Scientist: The target is the co-chaperone protein HscB homolog from Sutterellaceae: MADKLDMFQLLGVPRKFRVDQKALDEGYRRVELQVHPDRFASATPAMKRVAEQWSQRANEALSTLSDPLKRAVYLCESAGFPVNAENNTRMPVDFLMQQMEWREKFEAGKNSPEALAKLASVVQEEKTALVDRLAALLDDEQSPEKAVSEVRRLMFVDKMARDIAAAIHQ

The starting minibinder is: MARIRRRAREVLREFTPRQRRIARREFRETVRDLRADPGDVEREQQAAFNLWVSQMRLAFANR

Structure prediction before any mutation:
Amino acid sequence: MADKLDMFQLLGVPRKFRVDQKALDEGYRRVELQVHPDRFASATPAMKRVAEQWSQRANEALSTLSDPLKRAVYLCESAGFPVNAENNTRMPVDFLMQQMEWREKFEAGKNSPEALAKLASVVQEEKTALVDRLAALLDDEQSPEKAVSEVRRLMFVDKMARDIAAAIHQ
Amino acid sequence: MARIRRRAREVLREFTPRQRRIARREFRETVRDLRADPGDVEREQQAAFNLWVSQMRLAFANR
Repeated sequence: MADKLDMFQLLGVPRKFRVDQKALDEGYRRVELQVHPDRFASATPAMKRVAEQWSQRANEALSTLSDPLKRAVYLCESAGFPVNAENNTRMPVDFLMQQMEWREKFEAGKNSPEALAKLASVVQEEKTALVDRLAALLDDEQSPEKAVSEVRRLMFVDKMARDIAAAIHQ
Repeated sequence: MARIRRRAREVLREFTPRQRRIARREFRETVRDLRADPGDVEREQQAAFNLWVSQMRLAFANR
């Protein structure tokens, strides 16, 4: 692991996939209290930039660690296991067939609120199952290498969920 | 600059060897672009040091 302050350390929370959102928010607030612009109103431009850099890092850490997909990607990649490595992009046939079926249902029903809601429920159940499996792999087994394939599955499922949500709110 | 580096070494004793490597890297990045003006340099160095100390203590409080 590189000798860098990671995002969990920056916010002062345990390095785990299972996070307490309240603890993330509290850690973010603690950093922001130290770097708030009011504390640096009469500071030199160099010190203002230092404070702004810390604020940006805290914002990025909160954004990343508050989202299960981004959090899992961060845990895998910071442990040395890139998610989108060129030589590791294959997906199981049954998963690809499920994604094709979901895409067909989405396109066929994208102008039907009832069809979109039904598909959203199915997709959300799968997303929940993937998040639970990632928690087991990353926290209980401490196996980020095995988690990479589940993160890639979550990327597809999350994309479908976002597309459905966007169609509902158009 | 020598003054805040000495004080930083004292603070680093609070941390494990791995934490010290991380904290030293963060210190170098925090002070990298401070301007060389006698009055401003001292005030800037103290402000950068104070910020660095508080952030490292926060980050490593839950060891």

Colleague: Every structure and binding outcome here is a computer prediction, not a measurement.

Scientist: How does the binder swap N62Q alter the interaction?

Colleague: The predicted interaction is essentially unaltered. N62 sits in a binder loop and only grazes target G12, while the longer glutamine finds no lasting partner. Binder E44 also loses its packing on target M47, at no evident cost. The starting design remains the incumbent, the best so far, on which the next step builds.

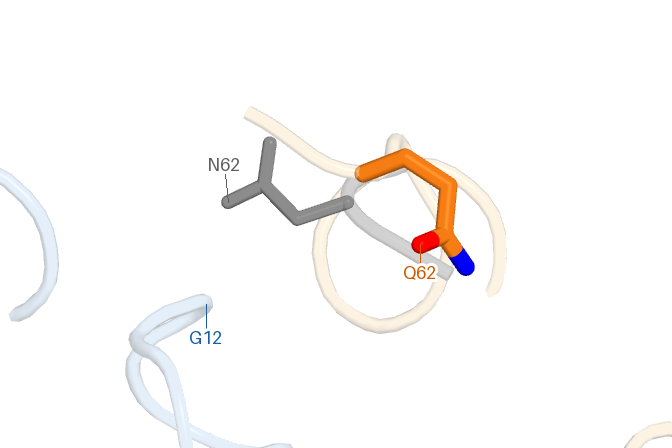
N62Q near target G12, with the old side chain gray, the new one orange and target residues blue. Here and below, any dashes link polar atoms that lie close in one sampled model; the text goes by what most predictions agree on, which may be fewer bonds.

Scientist: What is your verdict on A48Y/A59N?

Colleague: Unfavourable; predicted binding falls sharply, and neither swap is kept. Both alanines are in binder helix 3, where A48 brushes target M47 and A59 rests against target L5 and Q9. The variant cannot be placed reliably, so its contacts are unknown. Larger side chains may not fit, but either swap could be responsible.

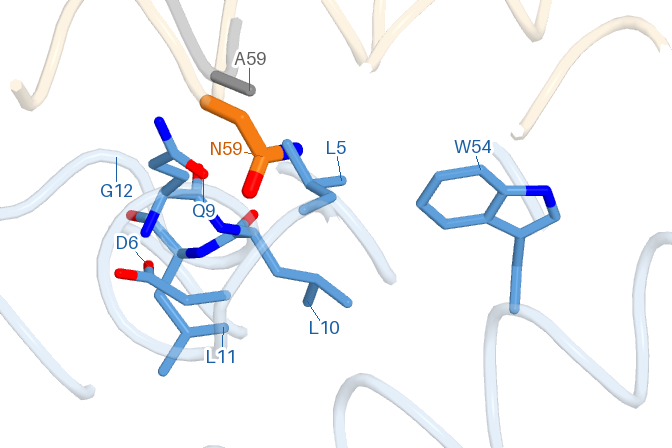
A59N, overlaid on the earlier design's pose, with target L5, Q9, L10 and W54.

Scientist: Is S54Q harmful or helpful to the complex?

Colleague: Neither; it is predicted to be roughly neutral. In helix 3, binder S54 hydrogen-bonds to target Q34, whereas glutamine packs against that residue. It looks like an even exchange, and serine stays.

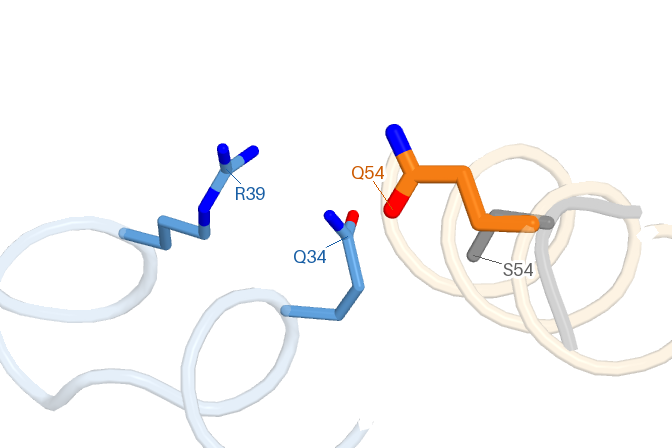
S54Q beside target Q34 and R39.

Scientist: How does D33M affect the thermodynamic favourability of binding?

Colleague: It goes up in the prediction, and M33 joins the incumbent. The aspartate in binder helix 2 hardly reaches target A46 and R49. Methionine lies against target R49, V50 and Q53, and binder D37 gains a salt bridge to that arginine. A flexible nonpolar chain plausibly suits the valine and the carbon stretches of its polar neighbours.

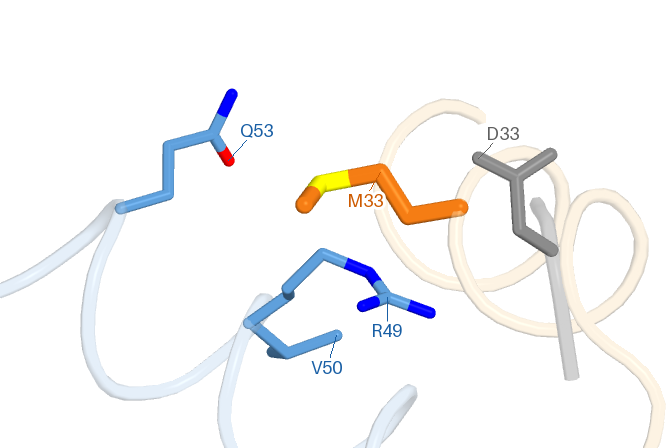
D33M with target R49, V50 and Q53.

Scientist: Would you expect M33W/L51Y to help the binder engage the target?

Colleague: No, I expect it to hinder engagement severely, so the incumbent stands. Binder M33 covers the patch just described, and L51 in helix 3 nestles against target V35 and W54. With both replaced, no dependable bound arrangement emerges. The rings may be too bulky, though their effects cannot be separated.

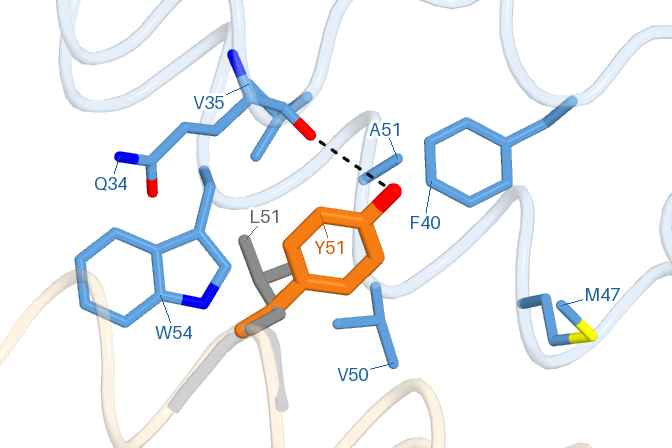
L51Y amid target Q34, V35, F40 and W54.

Scientist: What does V41T/S54F do to the interaction?

Colleague: The modelled interaction is greatly enhanced, and both swaps carry forward. Binder loop position 41 has no stable contact before or after. At 54, the hydrogen bond to target Q34 gives way to a ring packed against target R30, V31 and Q34. Binder L51 also gains target Q34 and F40, while binder M56 and L58 leave target W54 and R30, respectively. Burial of the ring is a likely explanation, but this step does not isolate it.

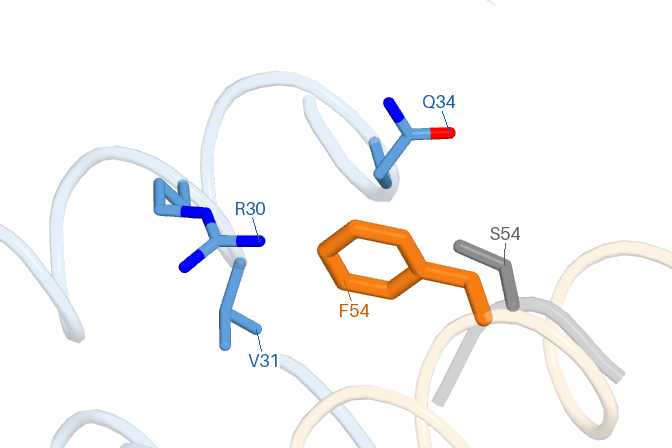
S54F with target R30, V31 and Q34.

Scientist: How would you judge M33I/Q55F?

Colleague: Neutral; computed binding is flat, and the pair is set aside. At binder position 33, isoleucine keeps target V50 and exchanges target Q53 for R49. In helix 3, binder Q55 meets target V31 and W54, and phenylalanine extends that patch to L10 and V35. The contacts do not explain why the wider nonpolar coverage brings no gain.

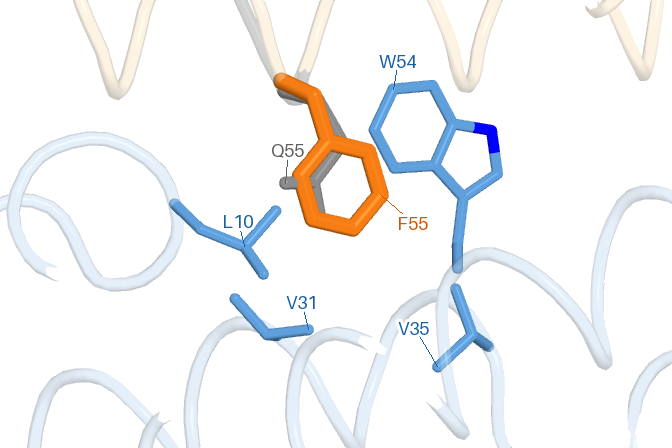
Q55F with target L10, V31, V35 and W54.

Scientist: Does E44K/F54G help or harm the complex?

Colleague: It is predicted to be very harmful, and is dropped. Binder E44, in helix 3, hydrogen-bonds to the side chain and backbone of target T44 and packs against T44 and M47. Lysine cannot accept such bonds and merely skims this region. Glycine at 54 removes the ring, leaving a faint touch on target Q34, and may loosen the helix. New contacts elsewhere, including binder T30 against target V50, do not compensate.

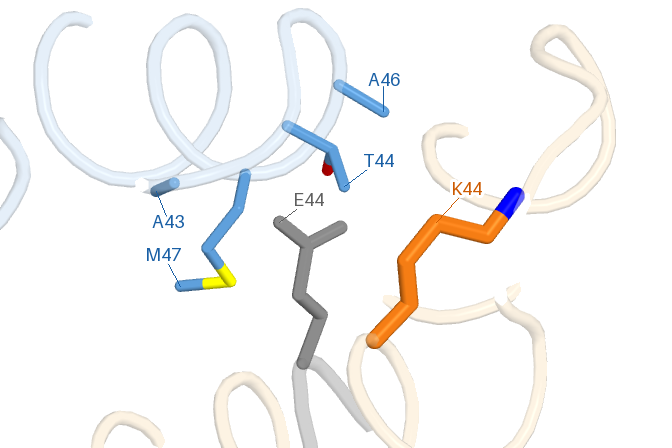
E44K near target A43, T44, A46 and M47.

Scientist: What happens to the favourability of binding with R21V/I22L/D37E?

Colleague: It is about the same in the prediction, so the incumbent holds. In helix 2, valine gives up binder R21's salt bridge to target D3, while leucine at 22 covers target D3, K4 and L5 as isoleucine does. At loop position 37, glutamate keeps the salt bridge to target R49 but loses a hydrogen bond to the backbone of target A46. These positions seem tolerant, unless opposing effects cancel.

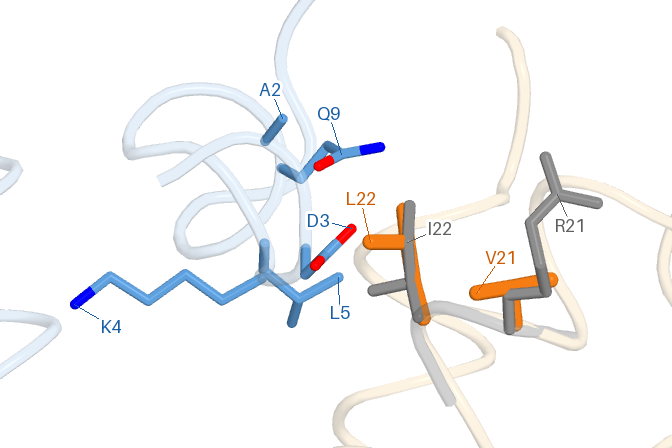
I22L and R21V beside target A2, D3, K4, L5 and Q9.

Scientist: Should F54D help engagement?

Colleague: No, it is expected to hinder engagement badly, and F54 stays. Of the ring's target partners R30, V31 and Q34, aspartate retains only Q34. Binder Q55 also loses target V31, and binder M56 loses target L5. As a lone swap, this shows that position 54 matters, probably because a short, charged group cannot cover the same nonpolar surface.

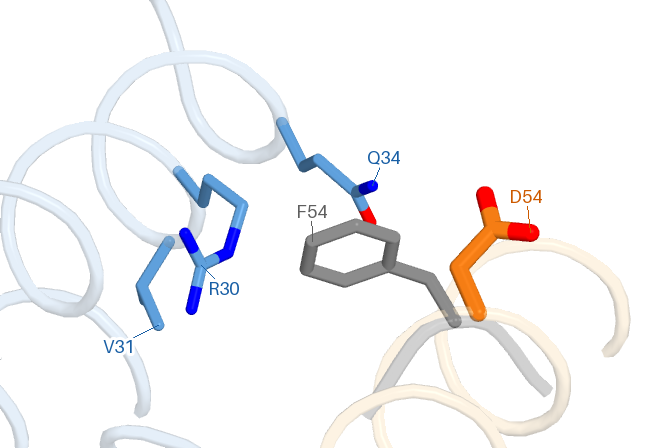
F54D with target R30, V31 and Q34.

Scientist: How does F54Y change the interaction?

Colleague: The predicted interaction is greatly diminished, so phenylalanine is retained. Tyrosine still lies against target R30 and Q34 and adds a hydrogen bond to the R30 backbone, but loses target V31. Binder L51 also parts from target Q34 and F40. Accommodating the hydroxyl may shift the helix, costing more in packing than the new bond returns.

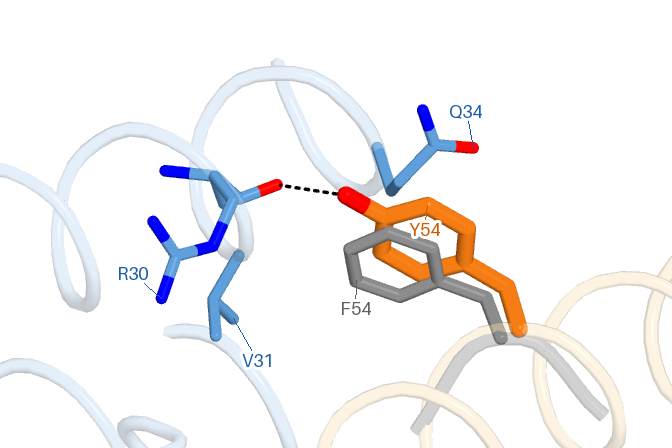
F54Y with target R30, V31 and Q34.

Scientist: What verdict would you give M56W?

Colleague: Unfavourable; modelled binding drops steeply, and methionine stays. In the incumbent, M56 of helix 3 leans on target L5. The tryptophan variant gives no trustworthy placement, so I can only infer that its large, rigid rings do not fit where a flexible chain does.

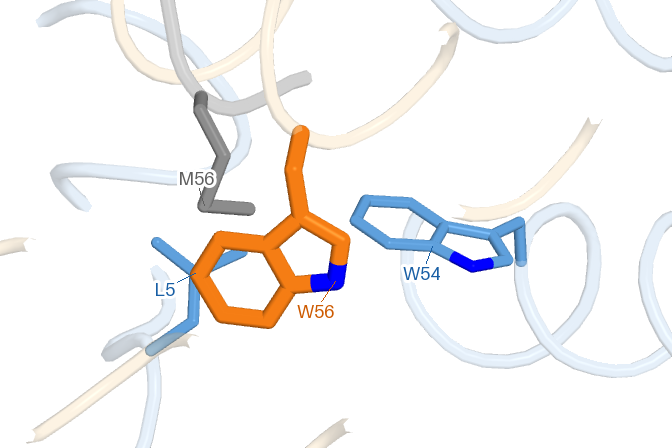
M56W near target L5 and W54.

Scientist: Is E44D helpful or harmful?

Colleague: Helpful, by prediction, and D44 enters the incumbent. Aspartate preserves glutamate's hydrogen bonds to target T44 and its packing on T44 and M47, while binder L34 gains contact with target M47. The shorter acid may seat the binder more snugly, although its own contacts do not explain the gain.

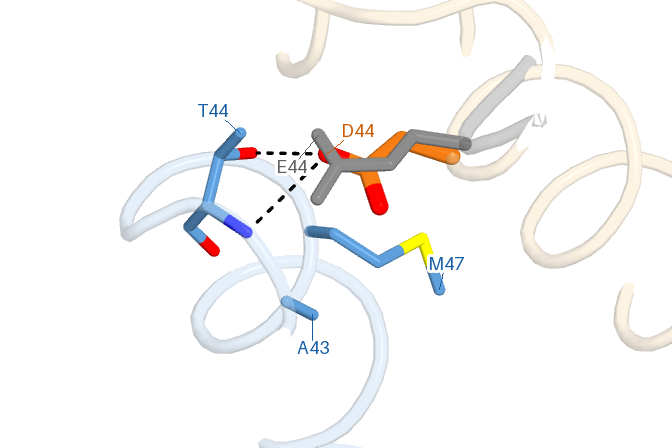
E44D with target A43, T44 and M47.

Scientist: How is the favourability of binding affected by M33I alone?

Colleague: It is essentially unaffected in the model, so M33 remains. Both side chains meet target R49, V50 and Q53. Nearby contacts shuffle, with binder L34 moving from target M47 to A46. Either an unbranched or a branched nonpolar residue of this size appears to serve.

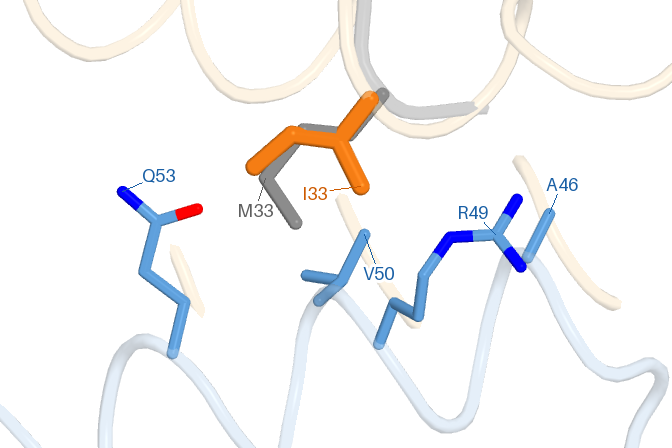
M33I with target A46, R49, V50 and Q53.

Scientist: Would you expect L34F to aid engagement?

Colleague: No, it is predicted to hinder engagement, and leucine is kept. Binder L34, in helix 2, touches target M47 and V50, and phenylalanine adds target A46. However, binder L51 loses target F40 and W54. The ring may win its local contact by disturbing how the neighbouring helix sits.

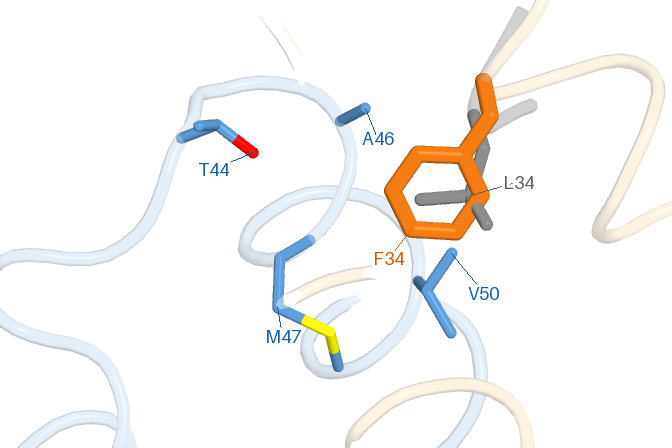
L34F with target T44, A46, M47 and V50.

Scientist: How does R21H/D44Y/Q55I alter the interaction?

Colleague: The computed interaction is much diminished, leaving the incumbent in place. Histidine at 21 loses the salt bridge to target D3. Tyrosine at 44 still rests on target T44 and M47, but without the hydrogen bonds. Isoleucine at 55 keeps target W54 and loses V31, which binder F54 also leaves. Losing the acid at 44 is a plausible cause, but no swap is isolated.

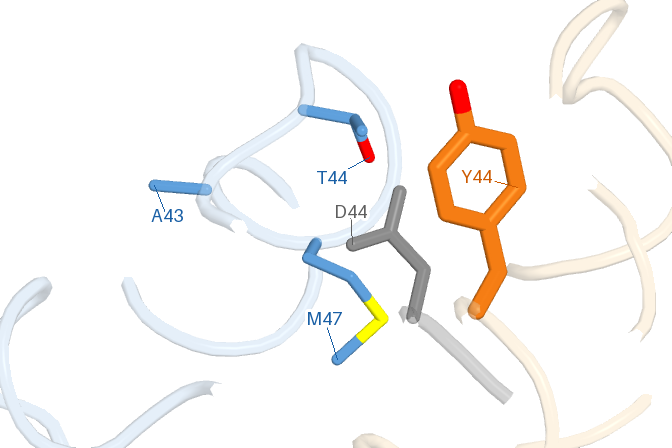
D44Y with target A43, T44 and M47.

Scientist: What is the verdict on R25P/Q55F/R63E?

Colleague: Favourable; predicted binding rises, and all three join the incumbent. In helix 2, binder R25 holds a positive charge near target K4; proline removes that likely repulsion and rests on target D3. Binder E26 gains a hydrogen bond to the backbone of target L5, though binder R21 loses its salt bridge. F55 again adds target L10 and V35 to V31 and W54. At the binder's tail, R63 only brushes target G12, V13 and P14, whereas glutamate hydrogen-bonds to target Q9. No swap earns the credit alone, especially as Q55F is also part of an earlier neutral pair.

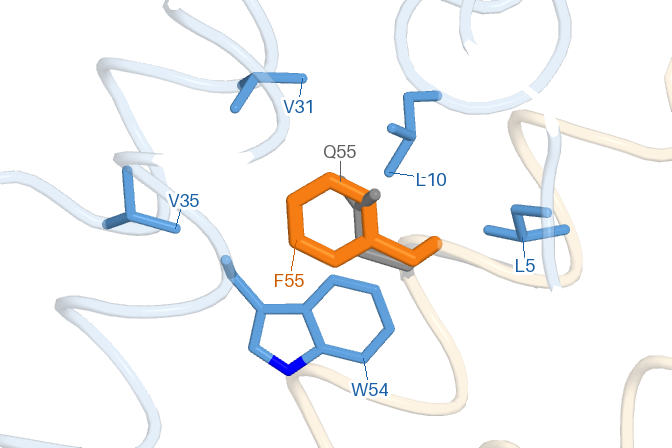
Q55F with target L5, L10, V31, V35 and W54.

Scientist: Is D44E/M56F harmful or helpful?

Colleague: Very harmful in the prediction, so neither is adopted. Glutamate keeps the bonds to target T44 and adds packing on target A43, while phenylalanine at 56 reaches target W54 as well as L5. Binder R21 regains target D3, but binder P25 loses it, and binder E26 loses its packing on target K4 and its bond to the L5 backbone. Reversing E44D probably costs something, and a ring at 56 may displace helix 2.

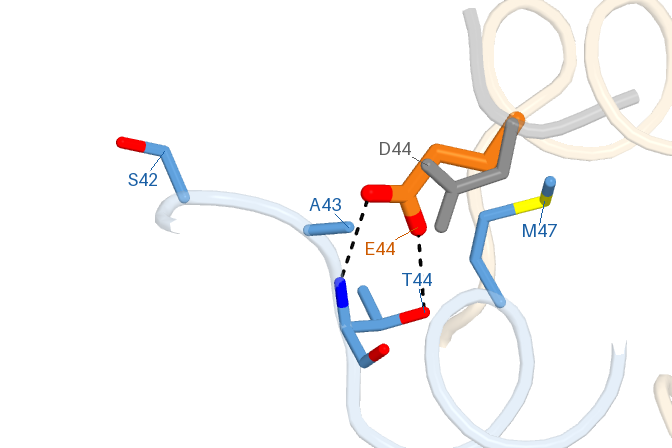
D44E with target S42, A43, T44 and M47.

Scientist: What does D37M do to the thermodynamics of binding?

Colleague: Predicted favourability hardly moves, and D37 stays. This binder loop residue sits against target A46 and forms a salt bridge with target R49, which methionine only grazes. Binder L34 gains target V50, while binder F54 loses target R30. The salt bridge appears dispensable.

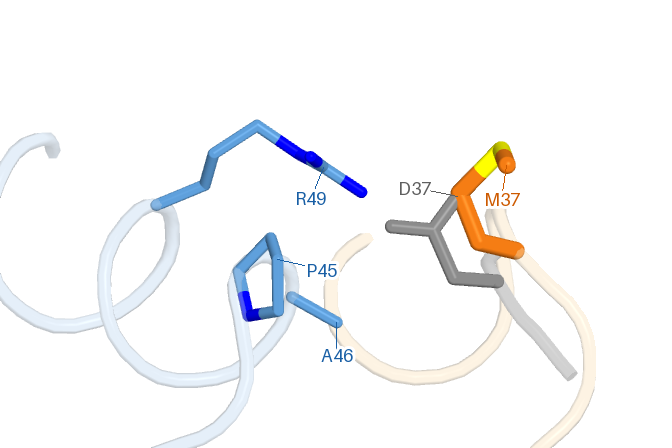
D37M near target P45, A46 and R49.

Scientist: Which design comes out best overall?

Colleague: The incumbent carrying R25P/D33M/V41T/E44D/S54F/Q55F/R63E, which has a confidently modelled interface and is predicted to bind far better than the start: MARIRRRAREVLREFTPRQRRIARPEFRETVRMLRADPGDTERDQQAAFNLWVFFMRLAFANE

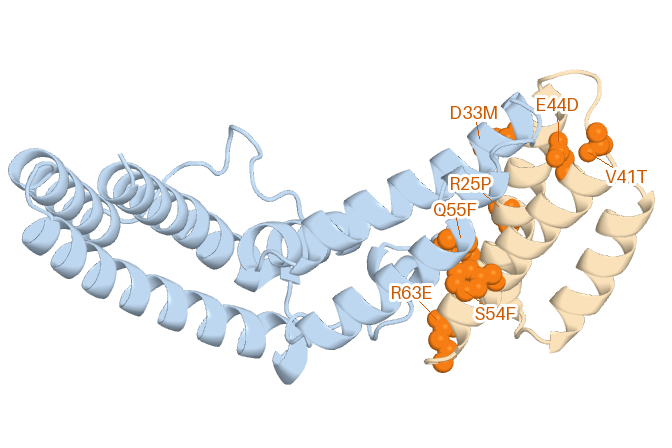
The final complex, with the target pale blue, the binder pale orange and side chains that differ from the start as orange spheres.

Scientist: What does this target want from a binder?

Colleague: The predictions favour a closely fitted nonpolar face on helix 3. The clearest preference is phenylalanine at binder position 54, against target R30, V31 and Q34. Beside it, binder L51 meets target F40 and W54, and binder M56, A59 and F60 gather around target L5. Position 55 accommodates glutamine or phenylalanine. On helix 2, they favour methionine or isoleucine at 33, over target V50, and leucine at 34.

Among polar contacts, they favour an acid at binder position 44, preferably aspartate, bonded to target T44. The salt bridges from binder positions 21 and 37 seem optional, and binder P25 and E63 are supported only together with F55.

They argue against aspartate or even tyrosine at binder position 54, phenylalanine at 34 and tryptophan at 56. Enlarging 48, 51 or 59, placing tryptophan at 33 or phenylalanine at 56, and removing the acid at 44 also look risky, though that evidence comes only from combined swaps.